# Mutating a nanobody against a cockroach pheromone binding protein

The target is a pheromone binding protein from the cockroach Rhyparobia maderae. The site is a partly helical surface that mixes hydrophobic side chains with charged and polar ones, and the binder is a nanobody of 114 residues.

Target sequence: MRSLQLTCLLAVATATLADSTQSYKDAMGPLVRECMGSVSATEDDFKTVLNRNPLESRTAQCLLACALDKVGLISPEGAIYTGDDLMPVMNRLYGFNDFKTVMKAKAVNDCANQVNGAYPDRCDLIKNFTDCVRNSY

Starting nanobody sequence: QVQLVESGGGLVQAGGSLRLSCAASGSDISGHLMGWYRQAPGKQRELVAAINSEGKTAYADSVKGRFTLSRDNAKNTVYLQMNSLKPEDTAVYYCNVVLYPYYWGQGTQVTVSS

A model of the two together, with the target as the first chain:
């Protein structure tokens, strides 16, 4: 008969600390690649978007806007999803088991409410949205 | 519009336990990300625990392992079990809908003596 082991609690704890940056890159990387041709993006634009660096060029802004639409963050009407509609995307990008993900969801929701309706151009919307989220940290 | 009534606070010695309740009325909270917050005098209100509609929980480092958040959707209520209380846990405790925090209750005072 196998002995009971209590050593697995440390392994579970380390698994719950999994890097949300890698989860984001895994989800977004393929989608950003799909968008590169449509906005004539460079590999530098790809790295900027994937590493979540500031979006200083319109090409990078449009690249991220395309990828965020594909991941399901943008409604058919061009608004960033808020409230309960936001949570499936947040879970896909970051997972829920991290308290930082809850704080990020709040910041994303607040920023979506702030920028929705203010920018008819999708690329401008996403630039101002990401600036808002970055300033929330 | 949701109304939130916090209860269960009190004075307790360090190492003690309290169970807080947050009863919601005016709207069903069962589908929402619910949170417990606390505010010590002179400090900003801070989120300390959250529970999603599926019952999964997340905790701030300062309370992890000592606080347990649960929900009873049939009673439209969330609970915060607080164990191993410390003087730094002294605060007014509030609940809210994390993504729609439009209305705050009066909160419930928790005071932990050394």
């Amino acid at each position: 008969m196998r002995s009971l082991q209590l050593t697995c609690l440390l392994a579970v704890a380390t698994a719950t600390l999994a890097d949300s940056t890698q989860s984001y890159k895994d989800a977004m990387g393929p989608l950003v690649r799909e968008c590169m041709g449509s906005v004539s993006a460079t590999e530098d634009d790809f790295k900027t978007v994937l590493n979540r660096n500031p979006l200083e060029s319109r090409t990078a802004q449009c690249l991220l806007a395309c990828a965020l639409d594909k991941v399901g963050l943008i409604s058919p009407e061009g608004a960033i999803y808020t409230g309960d509609d936001l949570m499936p995307v947040m879970n896909r990008l970051y997972g829920f088991n991290d308290f930082k993900t809850v704080m990020k969801a709040k910041a994303v929701n607040d920023c979506a409410n702030q920028v929705n309706g203010a920018y008819p151009d999708r690329c401008d919307l996403i630039k101002n949205f990401t600036d808002c989220v970055r300033n929330s940290y | 519009q949701v109304q939130l009534v916090e209860s269960g606070g009190g004075l307790v010695q360090a190492g003690g336990s309290l169970r807080l309740s947050c009863a919601a009325s005016g709207s069903d909270i069962s589908g929402h990300l619910m949170g417990w917050y606390r505010q010590a005098p002179g400090k900003q209100r801070e989120l300390v625990a959250a529970i999603n509609s599926e019952g999964k929980t997340a905790y701030a480092d300062s309370v992890k392992g000592r606080f347990t958040l649960s929900r009873d959707n049939a009673k439209n209520t969330v609970y915060l079990q607080m164990n191993s209380l410390k003087p730094e846990d002294t605060a007014v405790y509030y609940c809210n809908v994390v993504l729609y925090p439009y209305y705050w209750g009066q909160g419930t005072q928790v005071t932990v003596s050394s």

Every structure here is a prediction, and every verdict on binding is computed from those structures rather than measured. Residues are numbered sequentially along each chain, not by an antibody scheme.

At the start, the binder's CDR1 offers His32, which hydrogen-bonds to target Asp84, and Leu33, which rests against target Phe96. CDR2 and nearby framework residues cover the target's Phe96, Phe99, Val102 and Met103, while CDR3 reaches its Gly83, Asp84, Met87 and Asn109. Each trial is compared with the parent sequence, meaning the best design so far.

## G31D + L99P

Does G31D + L99P leave predicted binding better or worse than the parent sequence's? Far worse, and no reliable complex emerges. In the parent, binder Gly31 grazes target Asp84, while binder Leu99 lies against Gly83, Met87 and Asn109 and hydrogen-bonds to Asn109 through its backbone. Aspartate may repel Asp84, and proline lacks a backbone NH and constrains CDR3. Either could be responsible.

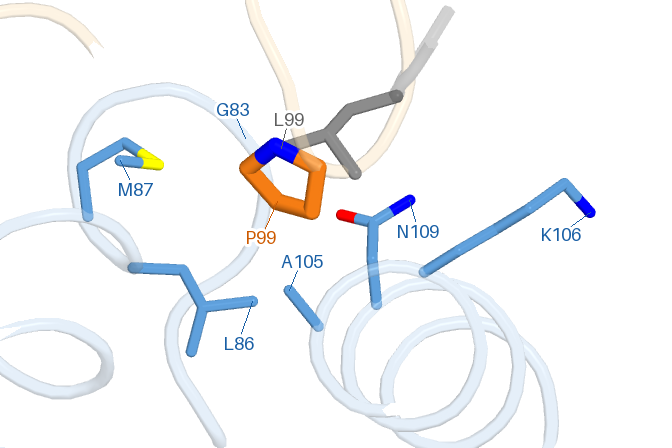
L99P beside target Gly83, Met87 and Asn109, with the old side chain gray, the new one orange and target residues blue. Each close-up shows one of several predicted models, with close polar atoms joined by dashes; the text counts only contacts that most of the models share.

## K56T

Which word fits the K56T variant's predicted binding, stronger or weaker? Neither; it is about equal. Lysine and threonine at this CDR2 position both touch target Phe96, so the contact apparently needs neither length nor charge. The parent stays.

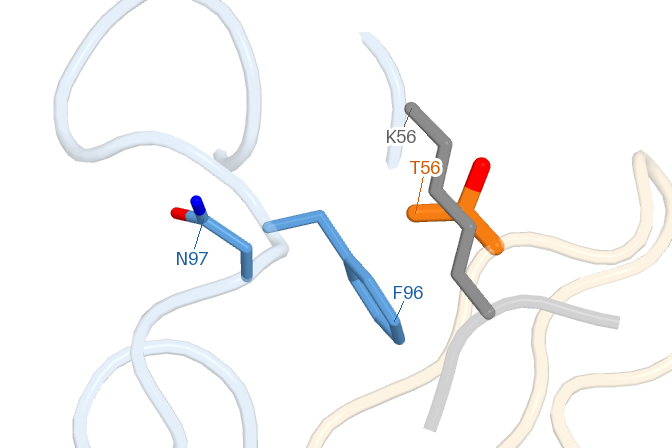
K56T near target Phe96 and Asn97.

## G31N + Y59P

Is G31N + Y59P good or bad for modelled binding? Good, and the pair becomes part of the parent sequence. Binder position 31 still only brushes target Asp84, and position 59 only brushes target Phe99. Neighboring Ala58 shifts from the target's Phe99 to its Phe96, hinting that CDR2 settles differently. The contacts explain little, and neither mutation can be credited alone.

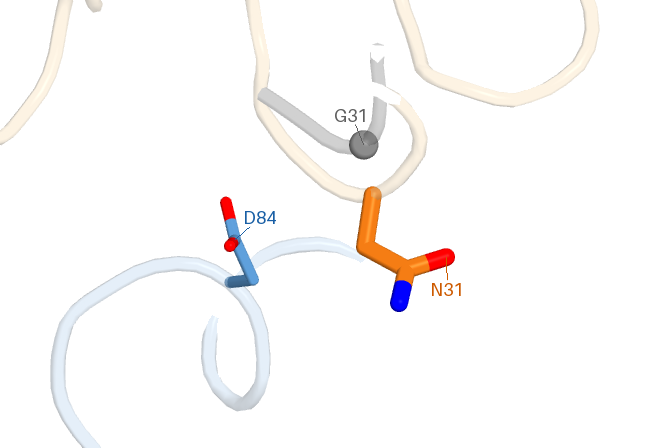
G31N beside target Asp84.

## A50E

Would A50E hurt how the binder sticks to the target? Yes, it is predicted to hurt badly, leaving no trustworthy binding arrangement. Ala50 in CDR2 sits against target Val102. Glutamate probably forces both bulk and charge into a snug hydrophobic spot.

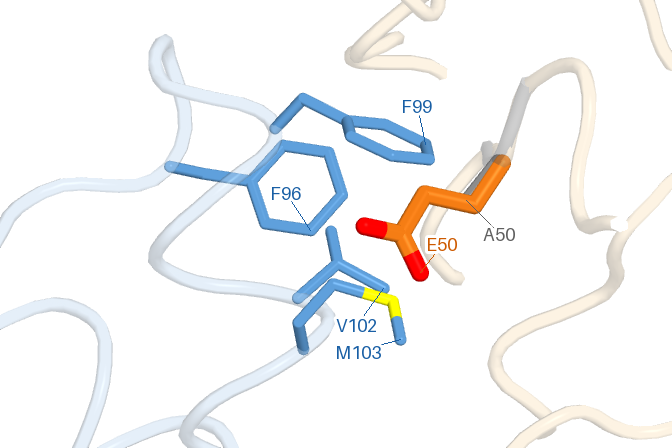
A50E laid onto the earlier design's pose, among target Phe96, Phe99, Val102 and Met103.

## H32Y + L33F

Would H32Y + L33F be expected to make binding worse or better? Worse. Binder Tyr32 still touches target Asp84 but loses histidine's hydrogen bond. Binder Phe33 meets target Met87 and Phe96, as leucine does in the parent, and binder Tyr100 gains a hydrogen bond to target Thr82. The lost Asp84 bond is a plausible cost, though the larger ring at 33 may also fit less well.

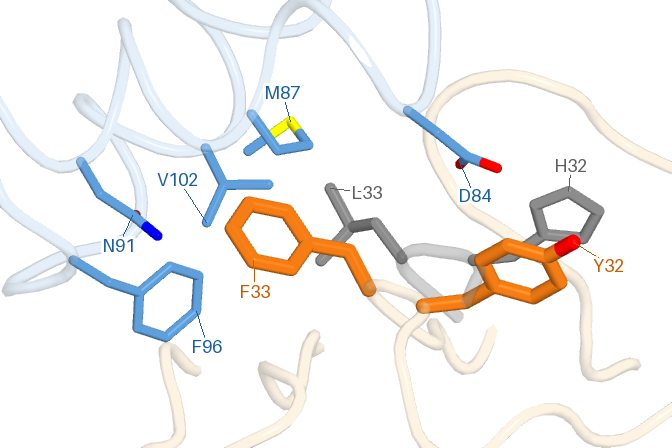
H32Y + L33F near target Asp84, Met87 and Phe96.

## K56R

Does K56R give better or worse predicted binding than the parent sequence? Neither; it looks about equal. Arginine keeps the binder's positive charge and its contact with target Phe96, and is not adopted.

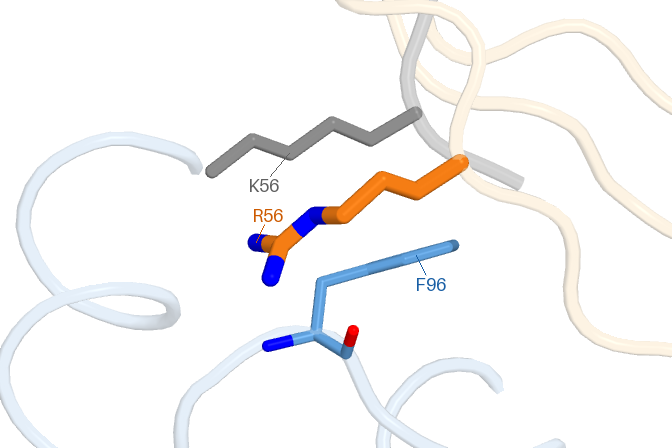
K56R beside target Phe96.

## I51H

Is the I51H variant's modelled binding stronger or weaker? About the same. Neither residue at this CDR2 position makes lasting contact with the target, which probably explains the indifference. Ile51 stays.

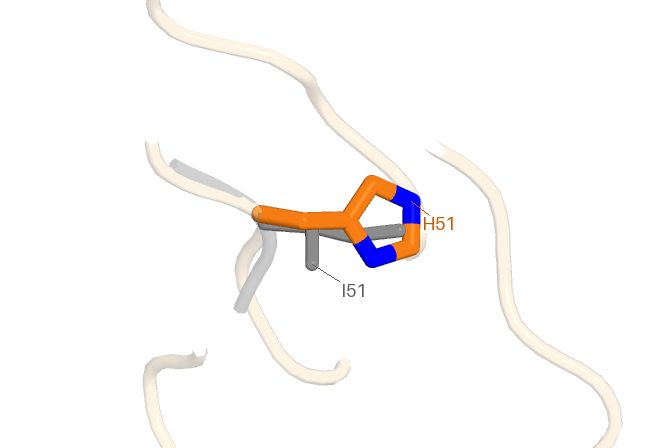
I51H, with no target residue close enough to be drawn.

## L33K + K56I

Good or bad for predicted binding: L33K + K56I? Very bad; the model cannot place the binder with confidence. Lysine brings a charge to where binder Leu33 nestles against target Met87 and Phe96. That is the likelier culprit, since position 56 has tolerated other side chains beside Phe96, but the pairing leaves it unproven.

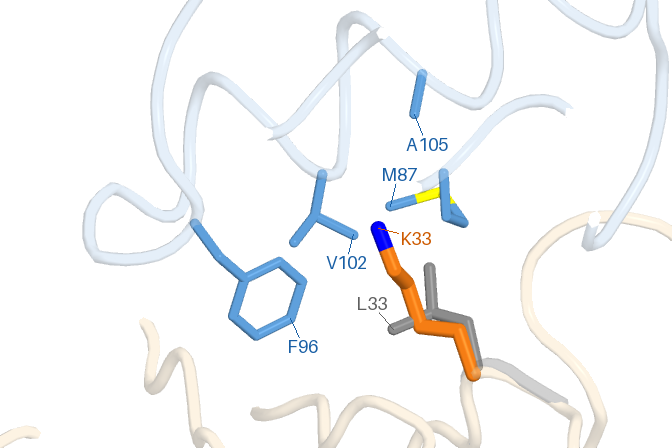
L33K laid onto the earlier design's pose, near target Met87, Phe96 and Val102.

## A50K + I51L

Would A50K + I51L harm the interaction? Yes, severely in the prediction, again without a dependable complex. Binder position 51 has no stable target contact, so suspicion falls on lysine replacing Ala50 against target Val102. A positive side chain seems no more welcome there than a negative one.

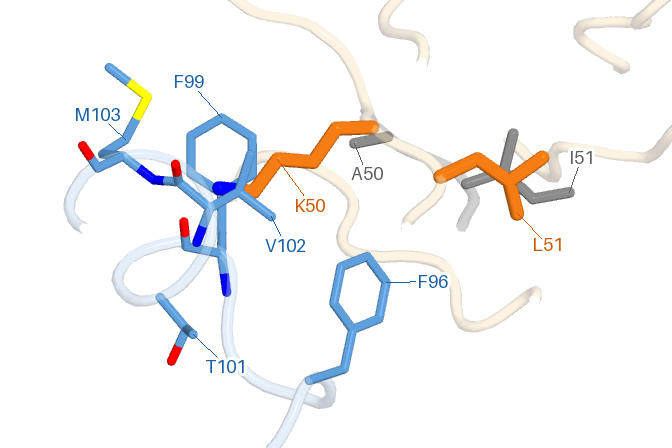
A50K + I51L laid onto the earlier design's pose, near target Phe96, Phe99 and Val102.

## A50W

Hypothetically, would A50W make the nanobody worse or better at binding? Far worse by prediction, with no settled docking position. Tryptophan is uncharged, yet fares as poorly as the charged replacements for binder Ala50. All are much larger than alanine, suggesting that space beside target Val102 is the shared problem.

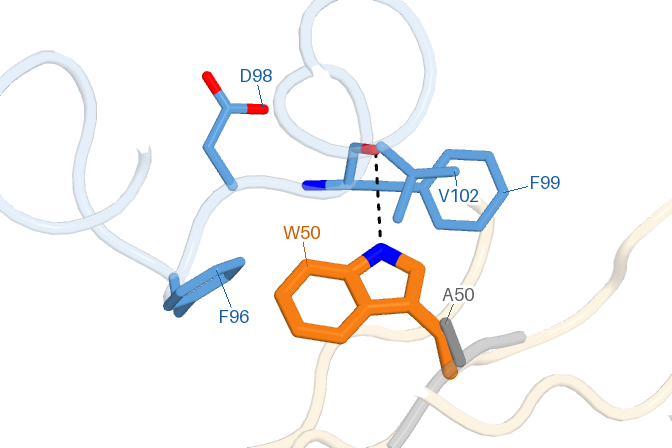
A50W near target Phe96, Phe99 and Val102.

## L33A

Does L33A leave computed binding better or worse? Worse. The shortened binder side chain hardly reaches target Met87 and Phe96. New CDR3 contacts, including a backbone hydrogen bond from Val98 to target Lys106, do not compensate. This lone mutation suggests that leucine's hydrophobic bulk fills useful space.

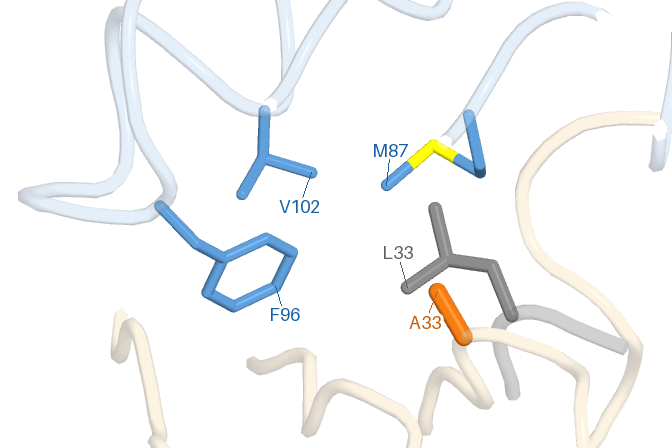
L33A near target Met87, Phe96 and Val102.

## L99F

Stronger or weaker: how is the L99F variant predicted to bind? Stronger, so L99F is carried forward. The binder's new ring keeps contact with target Gly83, Met87 and Asn109 and adds Asp84 and Ala105, while losing Lys106 and the backbone bond to Asn109. Binder Leu33 gives up target Met87 but gains a backbone hydrogen bond to Asp84. The broader hydrophobic side chain probably fills the space between the target's helices more fully.

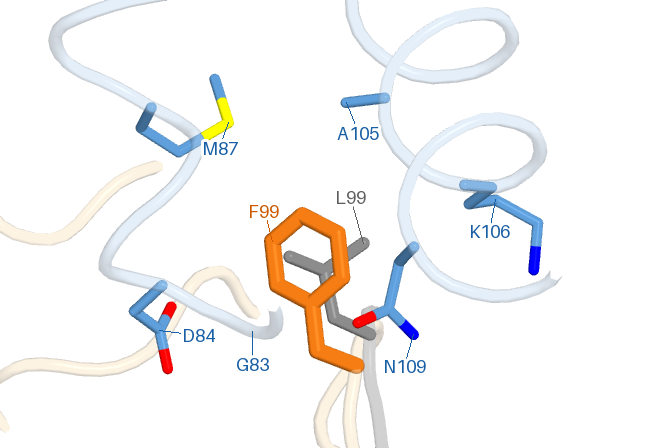
L99F among target Gly83, Asp84, Met87, Ala105 and Asn109.

## L33N + V98Y

Is L33N + V98Y good or bad for expected binding? Bad, despite added hydrogen bonds. Binder Asn33 keeps the backbone bond to target Asp84 and bonds to it through its side chain too. Binder Tyr98 retains valine's contact with target Lys106 and bonds to the backbone of Val102, while binder Tyr100 bonds to Asn109 and Asn113. Losing leucine's hydrophobic bulk or crowding position 98 may outweigh these gains.

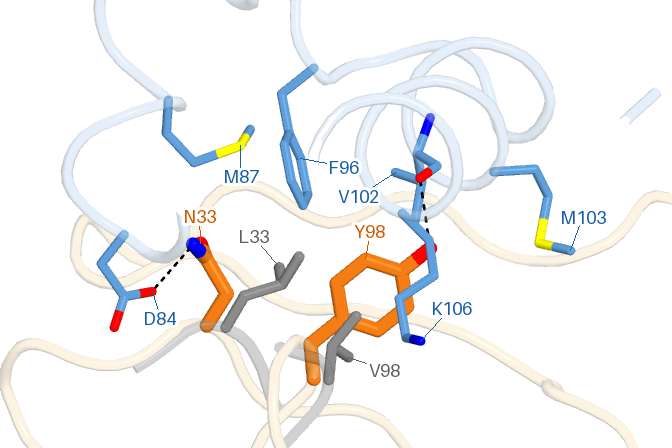
L33N + V98Y near target Asp84, Phe96, Val102 and Lys106.

## Y100N

Would Y100N hurt the binder's grip? No, it is predicted to help, and it joins the parent sequence. Tyr100 in CDR3 leans on target Gly83, whereas asparagine hydrogen-bonds to target Asn109 and Asn113. Binder Phe99 also picks up target Lys106. A compact amide, able to donate and accept hydrogen bonds, appears well matched to the target's own amides.

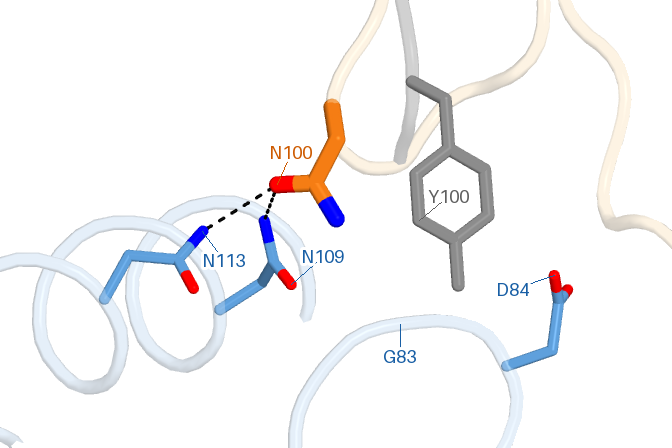
Y100N near target Gly83, Asn109 and Asn113.

## V98T + P101Y

Would V98T + P101Y make modelled binding worse or better? Much worse. Binder Val98 rests on target Lys106, but threonine merely grazes Val102. Binder Tyr101 just skims target Asn109 and Asp110, where proline had no regular contact. The binder also loses Leu33's and Phe99's interactions with Asp84 and Asn100's bond to Asn109, although Leu33 regains Met87. Such scattered losses suggest that CDR3 is displaced, by either mutation or both.

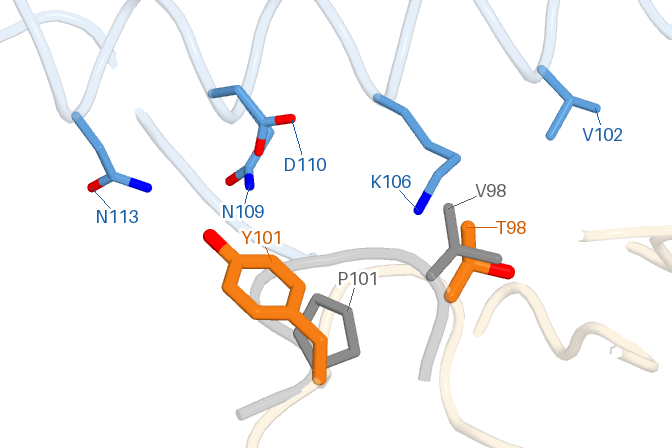
V98T + P101Y near target Val102, Lys106, Asn109 and Asp110.

## K56R

With CDR3 now altered, does K56R leave predicted binding better or worse? Neither, once again. Both side chains meet target Phe96, and the binder keeps Lys56.

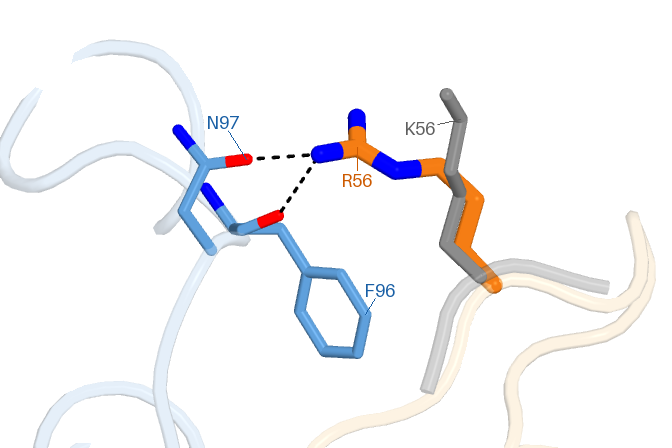
K56R near target Phe96 and Asn97.

## N52M

Is predicted binding stronger or weaker with N52M? About equal, so it is not kept. In CDR2, methionine preserves asparagine's contact with target Phe96 and extends to Met87, but binder Leu33 and Lys56 lose Phe96. The longer side chain seems to trade contacts with its neighbors.

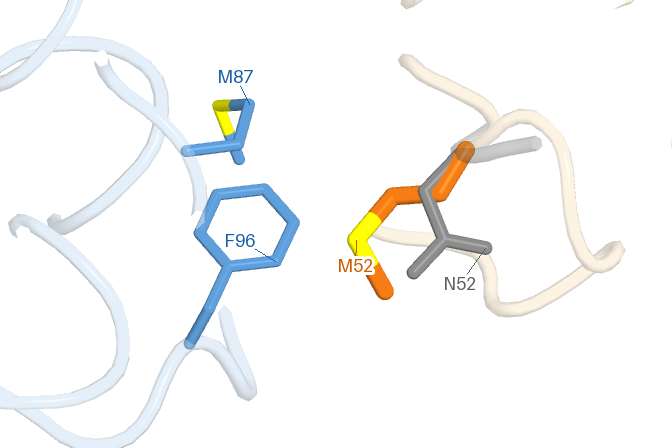
N52M beside target Met87 and Phe96.

## The best design and what the target wants

The best design carries G31N + Y59P + L99F + Y100N. It is predicted to bind far better than the start, with a confidently modelled interface.

Final nanobody sequence: QVQLVESGGGLVQAGGSLRLSCAASGSDISNHLMGWYRQAPGKQRELVAAINSEGKTAPADSVKGRFTLSRDNAKNTVYLQMNSLKPEDTAVYYCNVVFNPYYWGQGTQVTVSS

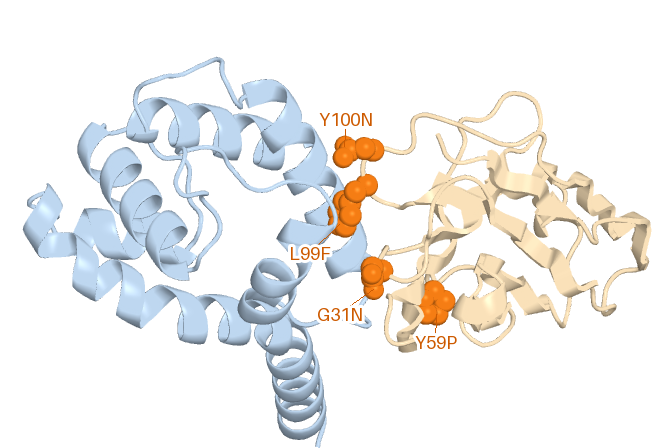
The whole final complex, with the target pale blue, the binder pale orange and side chains that differ from the start as orange spheres.

The predictions favor a CDR3 with an aromatic ring at binder position 99, spanning target Gly83, Asp84, Met87, Ala105, Lys106 and Asn109, followed by a small amide at 100 that bonds to target Asn109 and Asn113. Binder Val98, against target Lys106, and Pro101 are safest retained, although they were changed only in paired mutations.

In CDR1, they favor His32 bonding to target Asp84 and a medium hydrophobic side chain at 33, where leucine covers target Phe96 and bonds to Asp84 through its backbone. Binder position 50 should stay small against target Val102, while framework Leu47 and Ala60 cover the target's Phe99. Binder positions 51, 52 and 56 tolerate the single mutations tried, and Asn31 and Pro59 are supported only together.

The predictions argue against bulk at binder position 50, against shrinking Leu33, and less certainly against polar or charged residues at 33 or proline at 99. Extra hydrogen bonds alone do not ensure better predicted binding on this partly hydrophobic surface.